The target is a DUF4178 domain-containing protein from a bacterium of the FCB group, and the sequence shown may be a single domain of it. The binding site spans several strands, their neighbouring loops and a short stretch of helix, mixing hydrophobic side chains with many acidic ones.

Target sequence: MVNFRKWLGKKESEDTSYQDLTLELMTAGFLVDYDLETWEVIGVNVYDYDGFQTQEWELRCNNEMRFLERAEDDGQIEWTLTRRVPLGEVEGDVAGAILDGGDPPEVVTYKDRAYNAVESSTGIRRPFDDGGGEEEAGDDDEGGEFVSWSYEGEDRRVLYVLQRGEREFVAYEGEYVEEYQFTEILPSPETG

Starting design, a three-helix minibinder of 85 residues: DEERRRRLQRELDALQAEQRWLVREAREQADAEAAEAIASGDAGSELARMTRFERLLNSFRDVNRANPGLVREMRRLRRELRRLE

Here is the predicted structure of the unmutated complex.
């Protein structure tokens, strides 16, 4: 909503093009440089944890995907960049533990690194819709719900385990990143 | 800073344990009510129609909505621990 109005005001302002090019305002088709590669935004999502929201950008470079997330909490903004990893590579039968007892281990290991549980929560993942997506389509919209377990390890590493369905689990692993590491933000070639 | 880090970690562990306990209690109650509805033939029971995953989701949601300070404090402690690495 607010982004929509900011865009309109920007078009009517003469000092505006660089304001559209901040990291949190990227939309599908944008390009951004990170770690000596150029990434394309192919999707933008919102995670809604009962009113606490984060944004996620799906970034693609060739056949690789990364998931950039922005969270603002208590006036502090934090960015993470992750990739999907096979849950089977996370030590311990994490999916089995969840299916049996509803709780994964408090400590898990991935590629010889220990990750400690730091948060668990539930939320809804939706595509970002700046056109006024007031509500979800009827009862069929429940497919976006998930339970998440967040882990952190040394060197600013993070690991997330999500259950998105009765037997649907995904895992992400990556790190906290800084906004200044993302440069050369450009709008979609089709529009710019 | 090592002693402070251990203290914050213990606090976070305690809040996580409290949340896990609350969610487990809520889920076990929902599962028991669903089982009673199935056994009694109550085809109209919403809990009986939910999958185990849906009941887990609802349990988490209900617990977190009833304890918003708990969730907020866990996020705060997570930030503090990150600053000490």

All structures and outcomes here are computed rather than measured, with binding predicted from a model's assessment of the interface. Each trial makes one mutation in the parent sequence, meaning the best design so far, and only an improvement is carried forward.

## Trial 1: p.Phe53Thr

Binder Phe53, in helix 2, lies along target Gln163, Arg164, Gly165 and Glu166, with a backbone hydrogen bond to Glu166. With threonine here, the design is predicted to bind far worse. Thr53 reaches only Gly165 and Glu166, and the hydrogen bonds from binder positions 51 and 53 to Glu166 disappear. A small, branched side chain probably cannot cover this stretch as a broad ring does.

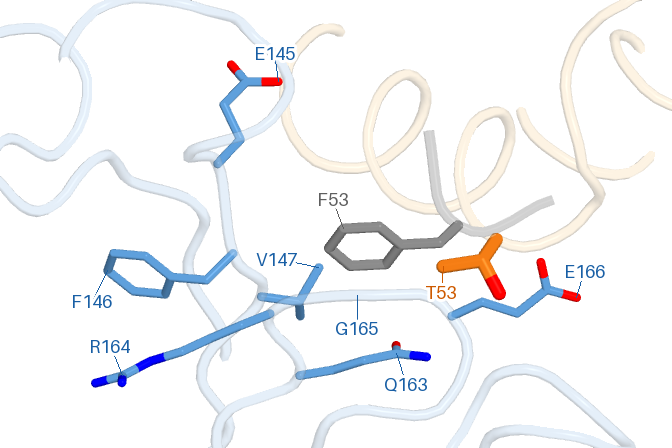
The p.Phe53Thr site, with the old side chain in gray, the new one in orange and target residues, including Gln163 to Glu166, in blue. Dashes in these pictures mark polar contacts in a single prediction; the discussion ignores those that don't recur across predictions.

## Trial 2: p.Arg83Val

Near the end of helix 3, binder Arg83 hydrogen-bonds to target Gln76. The valine variant is predicted to bind about as well as the parent sequence. Val83 has no lasting contact, while binder Arg24 gains a salt bridge to target Asp103. The lost bond may be minor, or offset by that gain.

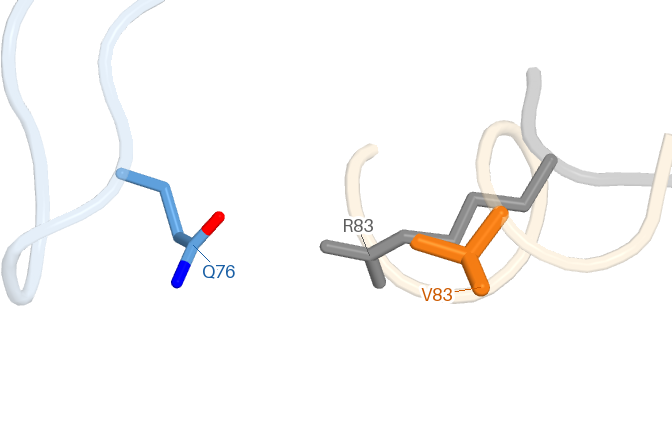
The mutation p.Arg83Val beside target Gln76.

## Trial 3: p.Arg75Met

Binder Arg75, in helix 3, rests against target Phe52 and forms a salt bridge with Asp73. Methionine makes a poorer predicted binder. It keeps the Phe52 contact but cannot pair with the aspartate, which suggests that a long, flexible side chain does only part of arginine's job.

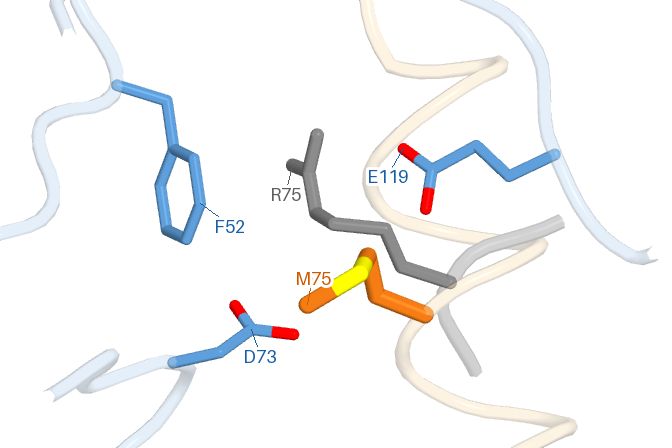
The mutation p.Arg75Met with target Phe52, Asp73 and Glu119.

## Trial 4: p.Arg78Ala

Also in helix 3, binder Arg78 touches target Val118, forms salt bridges with Glu119 and Glu152, and hydrogen-bonds to Tyr176. The alanine variant is predicted to bind better and becomes the parent sequence.

Ala78 makes no steady contact, so the contacts do not explain the gain. One possibility is relief of crowding among binder arginines 75, 78, 79 and 82.

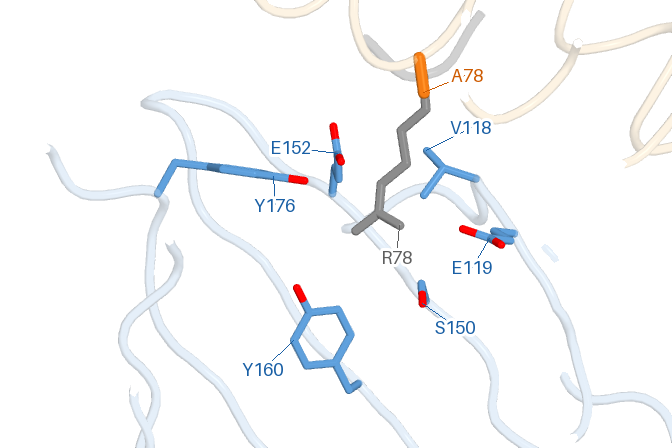
The mutation p.Arg78Ala facing target Val118, Glu119, Glu152 and Tyr176.

## Trial 5: p.Arg52Ala

At the start of helix 2, binder Arg52 donates a hydrogen bond to the backbone of target Leu99. Predicted binding is essentially unchanged with alanine. Ala52 only grazes target Glu166. Elsewhere, binder Arg27 gains a bond to the backbone of target Ile98, and binder Gln19 loses one to target Ser120. The Leu99 bond appears dispensable.

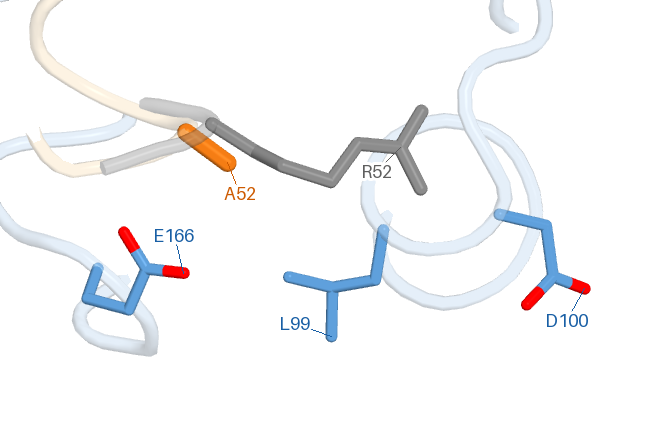
The mutation p.Arg52Ala near target Leu99, Asp100 and Glu166.

## Trial 6: p.Glu85Arg

The binder's last residue, Glu85, hydrogen-bonds to the backbone of target Asp155 and Arg156. Reversing its charge gives neither a better nor a poorer predicted binder. Arg85 merely brushes target Gly153 and Glu154. Chain ends are often mobile, which may be why these bonds count for little.

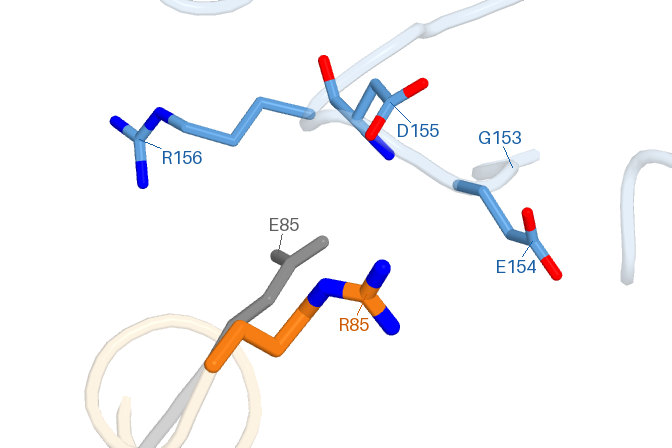
The mutation p.Glu85Arg alongside target Gly153 to Arg156.

## Trial 7: p.Arg75Glu

In the parent sequence, binder Arg75 still meets target Phe52 and pairs with Asp73. The glutamate variant is predicted to bind much worse. Glu75 lies against target Glu119 and close to Asp73, and binder Arg79 loses its salt bridge to target Asp74. Repulsion in place of attraction is the likely cause, consistent with the smaller penalty for neutral methionine.

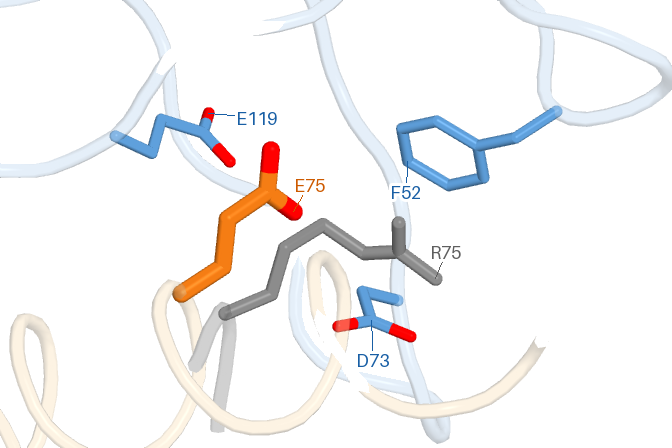
The mutation p.Arg75Glu among target Phe52, Asp73 and Glu119.

## Trial 8: p.Arg75Phe

This mutation puts an aromatic ring where binder Arg75 contacts target Phe52 and Asp73. The result is a far poorer predicted binder. Phe75 touches target Phe52 and Glu119, but the salt bridge is gone. Contact between rings apparently cannot make up for placing a rigid, uncharged group beside carboxylates.

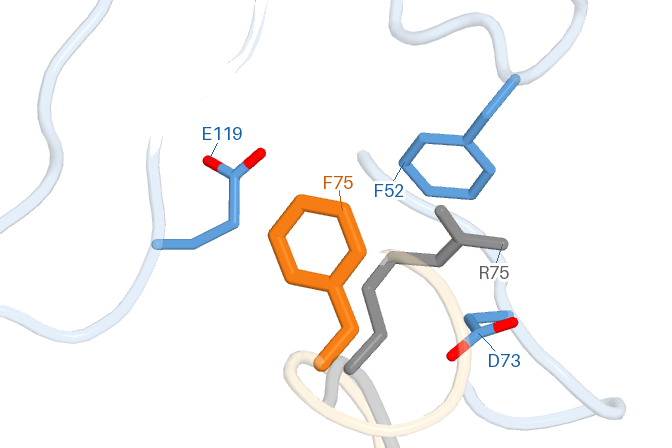
The mutation p.Arg75Phe with target Phe52, Asp73 and Glu119.

## Trial 9: p.Arg82Glu

Binder Arg82, in helix 3, forms salt bridges with target Glu78 and Glu152, and both touches and hydrogen-bonds to Tyr176. With glutamate, the design is predicted to bind far worse. Glu82 stays against Tyr176 and finds a salt bridge to target Arg156, but sits near the like charge of Glu78. The new pairing probably cannot repay that repulsion and the lost bridges.

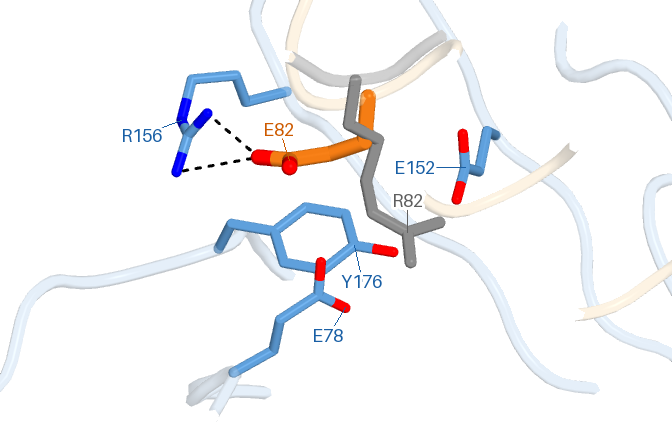
The mutation p.Arg82Glu amid target Glu78, Glu152, Arg156 and Tyr176.

## Trial 10: p.Phe60Thr

Binder Phe60, in helix 2, covers target Ser120, Ser121, Thr122 and Val147. Threonine gives a better predicted binder and joins Ala78 in the parent sequence.

Thr60 touches only Ser121 and Thr122, but the wider interface adjusts. Binder Asn64 gains a hydrogen bond to the backbone of target Ser120, while binder Arg27 and Met74 settle against target Gly102 and Glu119, respectively. In exchange, binder Gln16 loses its bonds to the target backbone, and binder Arg75 its bridge to target Asp73. A small polar residue may suit this serine- and threonine-lined strand and let neighbouring side chains approach it.

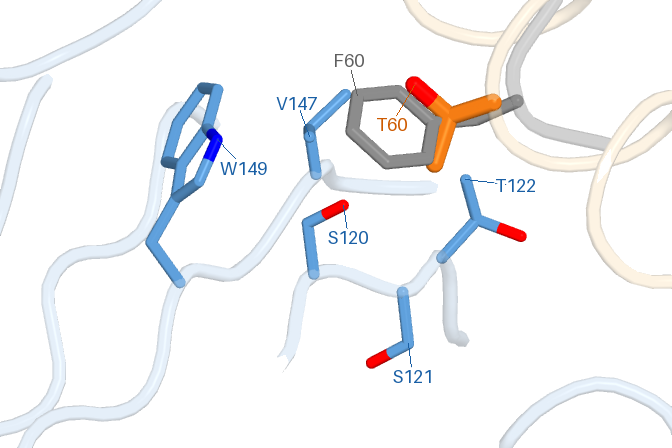
The mutation p.Phe60Thr opposite target Ser120 to Thr122, Val147 and Trp149.

## Trial 11: p.Leu57Phe

Binder Leu57, in helix 2, sits against target Glu145, Phe146 and Val147. Phenylalanine leaves predicted binding about the same. The ring keeps these contacts and adds target Thr122, while binder Arg61 loses its salt bridge to Glu145. The gain and the loss may cancel.

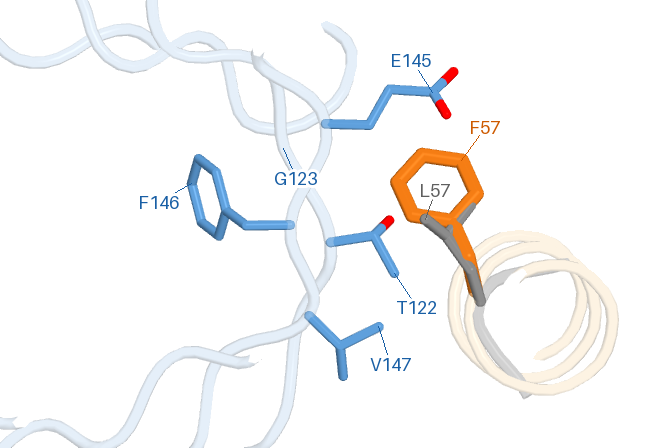
The mutation p.Leu57Phe with target Thr122 and Glu145 to Val147.

## Trial 12: p.Thr51Ser

In the loop before helix 2, binder Thr51 touches target Glu166 and hydrogen-bonds to it. The serine variant is a comparable predicted binder. It retains the hydrogen bond without the packing, so threonine's extra methyl group seems to add little.

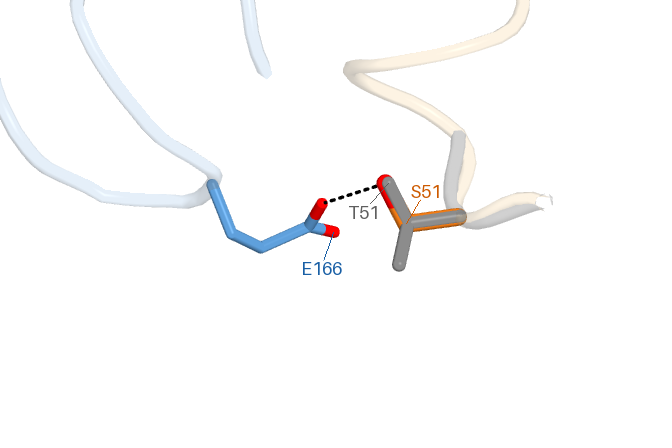
The mutation p.Thr51Ser next to target Glu166.

## Trial 13: p.Arg75Tyr

Binder Arg75 now pairs with target Glu119 while still leaning on Phe52. With tyrosine in its place, the design is predicted to bind much worse. Tyr75 gives up both contacts, instead touching target Asp73 and hydrogen-bonding to target Glu78. A neutral hydroxyl seems a poor substitute for positive charge, which every replacement tried here removes.

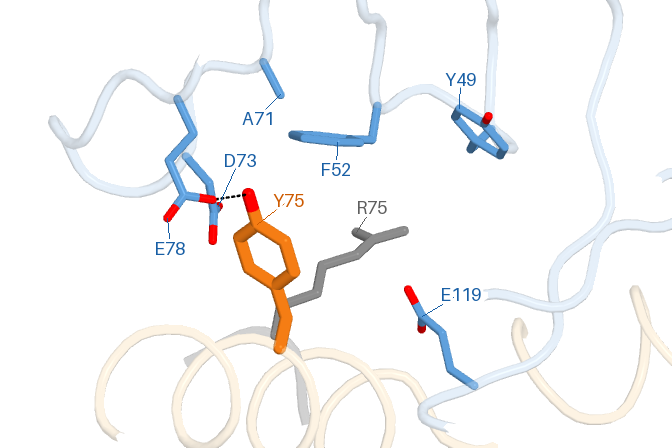
The mutation p.Arg75Tyr among target Phe52, Asp73, Glu78 and Glu119.

## Trial 14: p.Arg82Glu with Thr60

The mutation of trial 9 recurs in the newer parent sequence. Binder Arg82 still engages target Glu78, Glu152 and Tyr176, and its backbone bonds to Arg156. The variant is again a far poorer predicted binder. Glu82 keeps only the packing against Tyr176. A large loss in both backgrounds supports a need for positive charge at this position.

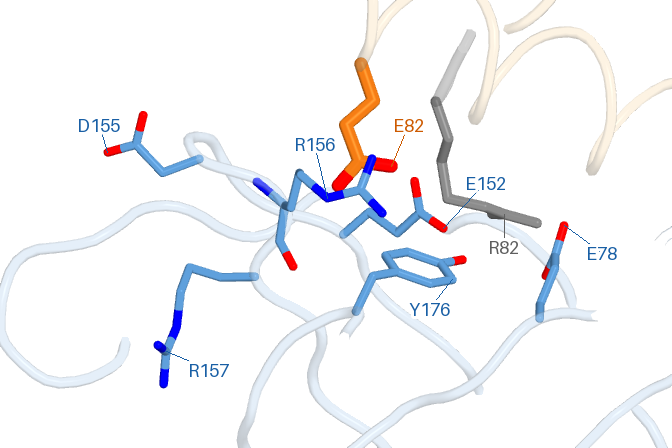
The mutation p.Arg82Glu with target Glu78, Glu152, Asp155 to Arg157 and Tyr176.

## Trial 15: p.Gln29Lys

Binder Gln29, in helix 1, has no persistent contact with the target. The lysine variant is predicted to bind about equally well. Lys29 finds no partner either, suggesting that added positive charge does little unless it is within reach of the target's acidic groups.

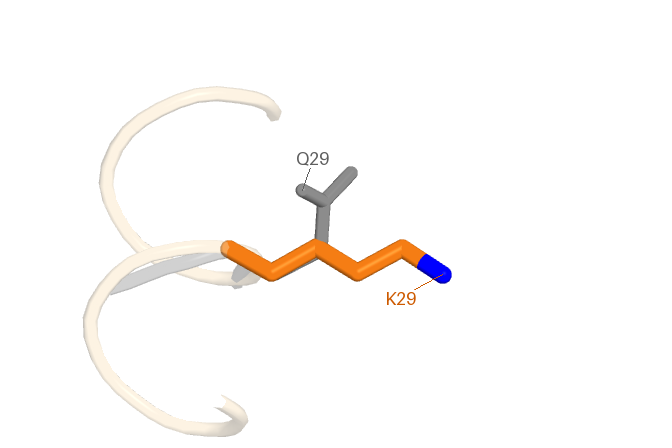
The mutation p.Gln29Lys, with no target residue near enough to be drawn.

## Trial 16: p.Gln19Phe

Binder Gln19, in helix 1, lies against target Ser120 and hydrogen-bonds to both its backbone and its side chain. Phenylalanine yields a poorer predicted binder. The binder is modelled in a different placement, with Phe19 against target Phe30 and Pro187. The ring cannot make glutamine's hydrogen bonds, which may help position the binder, though the overall shift makes a local explanation uncertain.

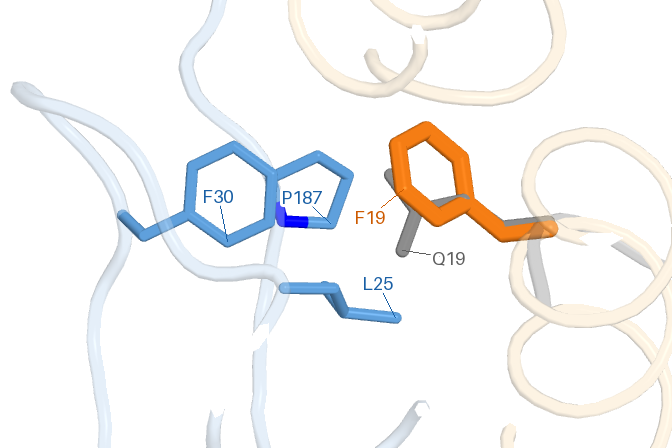
The mutation p.Gln19Phe, with the old binder overlaid on the new pose, near target Leu25, Phe30 and Pro187.

## Trial 17: p.Leu57Lys

Here a charged residue replaces binder Leu57, which contacts target Glu145, Phe146 and Val147. Predicted binding stays about level with the parent sequence. Lys57 keeps those contacts and adds a hydrogen bond to the Glu145 backbone. Its hydrocarbon stem probably stands in for leucine, much as the phenylalanine ring does.

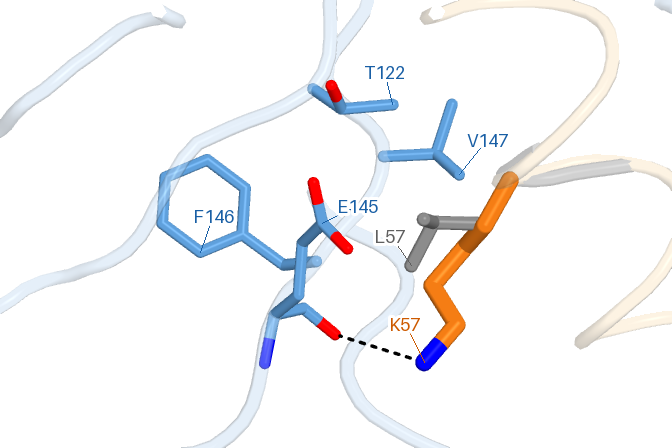
The mutation p.Leu57Lys with target Thr122 and Glu145 to Val147.

## The final design and what the target favors

The best design of the series carries p.Arg78Ala and p.Phe60Thr. It is predicted to bind far better than the start, and its interface is modelled with confidence.

Final sequence: DEERRRRLQRELDALQAEQRWLVREAREQADAEAAEAIASGDAGSELARMTRFERLLNSTRDVNRANPGLVREMRRLARELRRLE

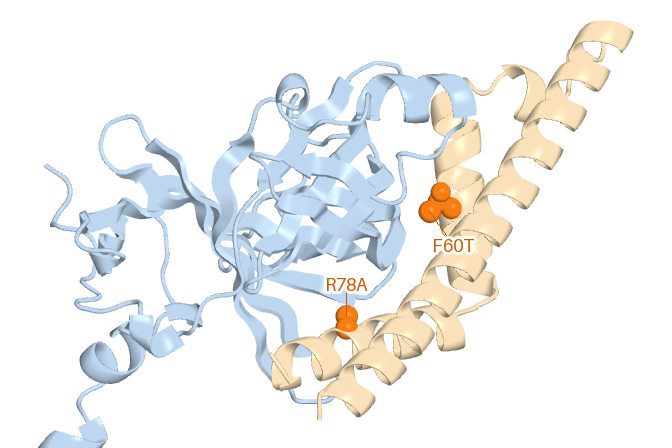
The whole final complex, with the target in pale blue, the binder in pale orange and the side chains changed by p.Phe60Thr and p.Arg78Ala as orange spheres.

The predictions favor positive charge where helix 3 meets the target's acidic residues. Binder Arg75 lies on target Phe52 and pairs with Glu119, while binder Arg82 engages target Glu78, Glu152 and Tyr176. Glutamate at either position is strongly disfavored, as are phenylalanine and tyrosine at 75, where even methionine carries a cost.

Elsewhere, the predictions favor a broad aromatic side chain at binder position 53, against target Gln163 to Glu166, and a hydrogen-bonding glutamine at 19, facing target Ser120. Threonine at 53 and phenylalanine at 19 are best avoided. Binder position 57 accepts varied side chains with enough hydrocarbon to cover target Glu145 to Val147, and the mutations tried at binder positions 29, 51, 52, 83 and 85 make little difference.

Smaller side chains are favored at two binder positions, threonine over phenylalanine at 60 and alanine over arginine at 78, although each touches less of the target. On this surface, predicted binding appears to depend more on where bulk and charge sit than on how many contacts a residue makes.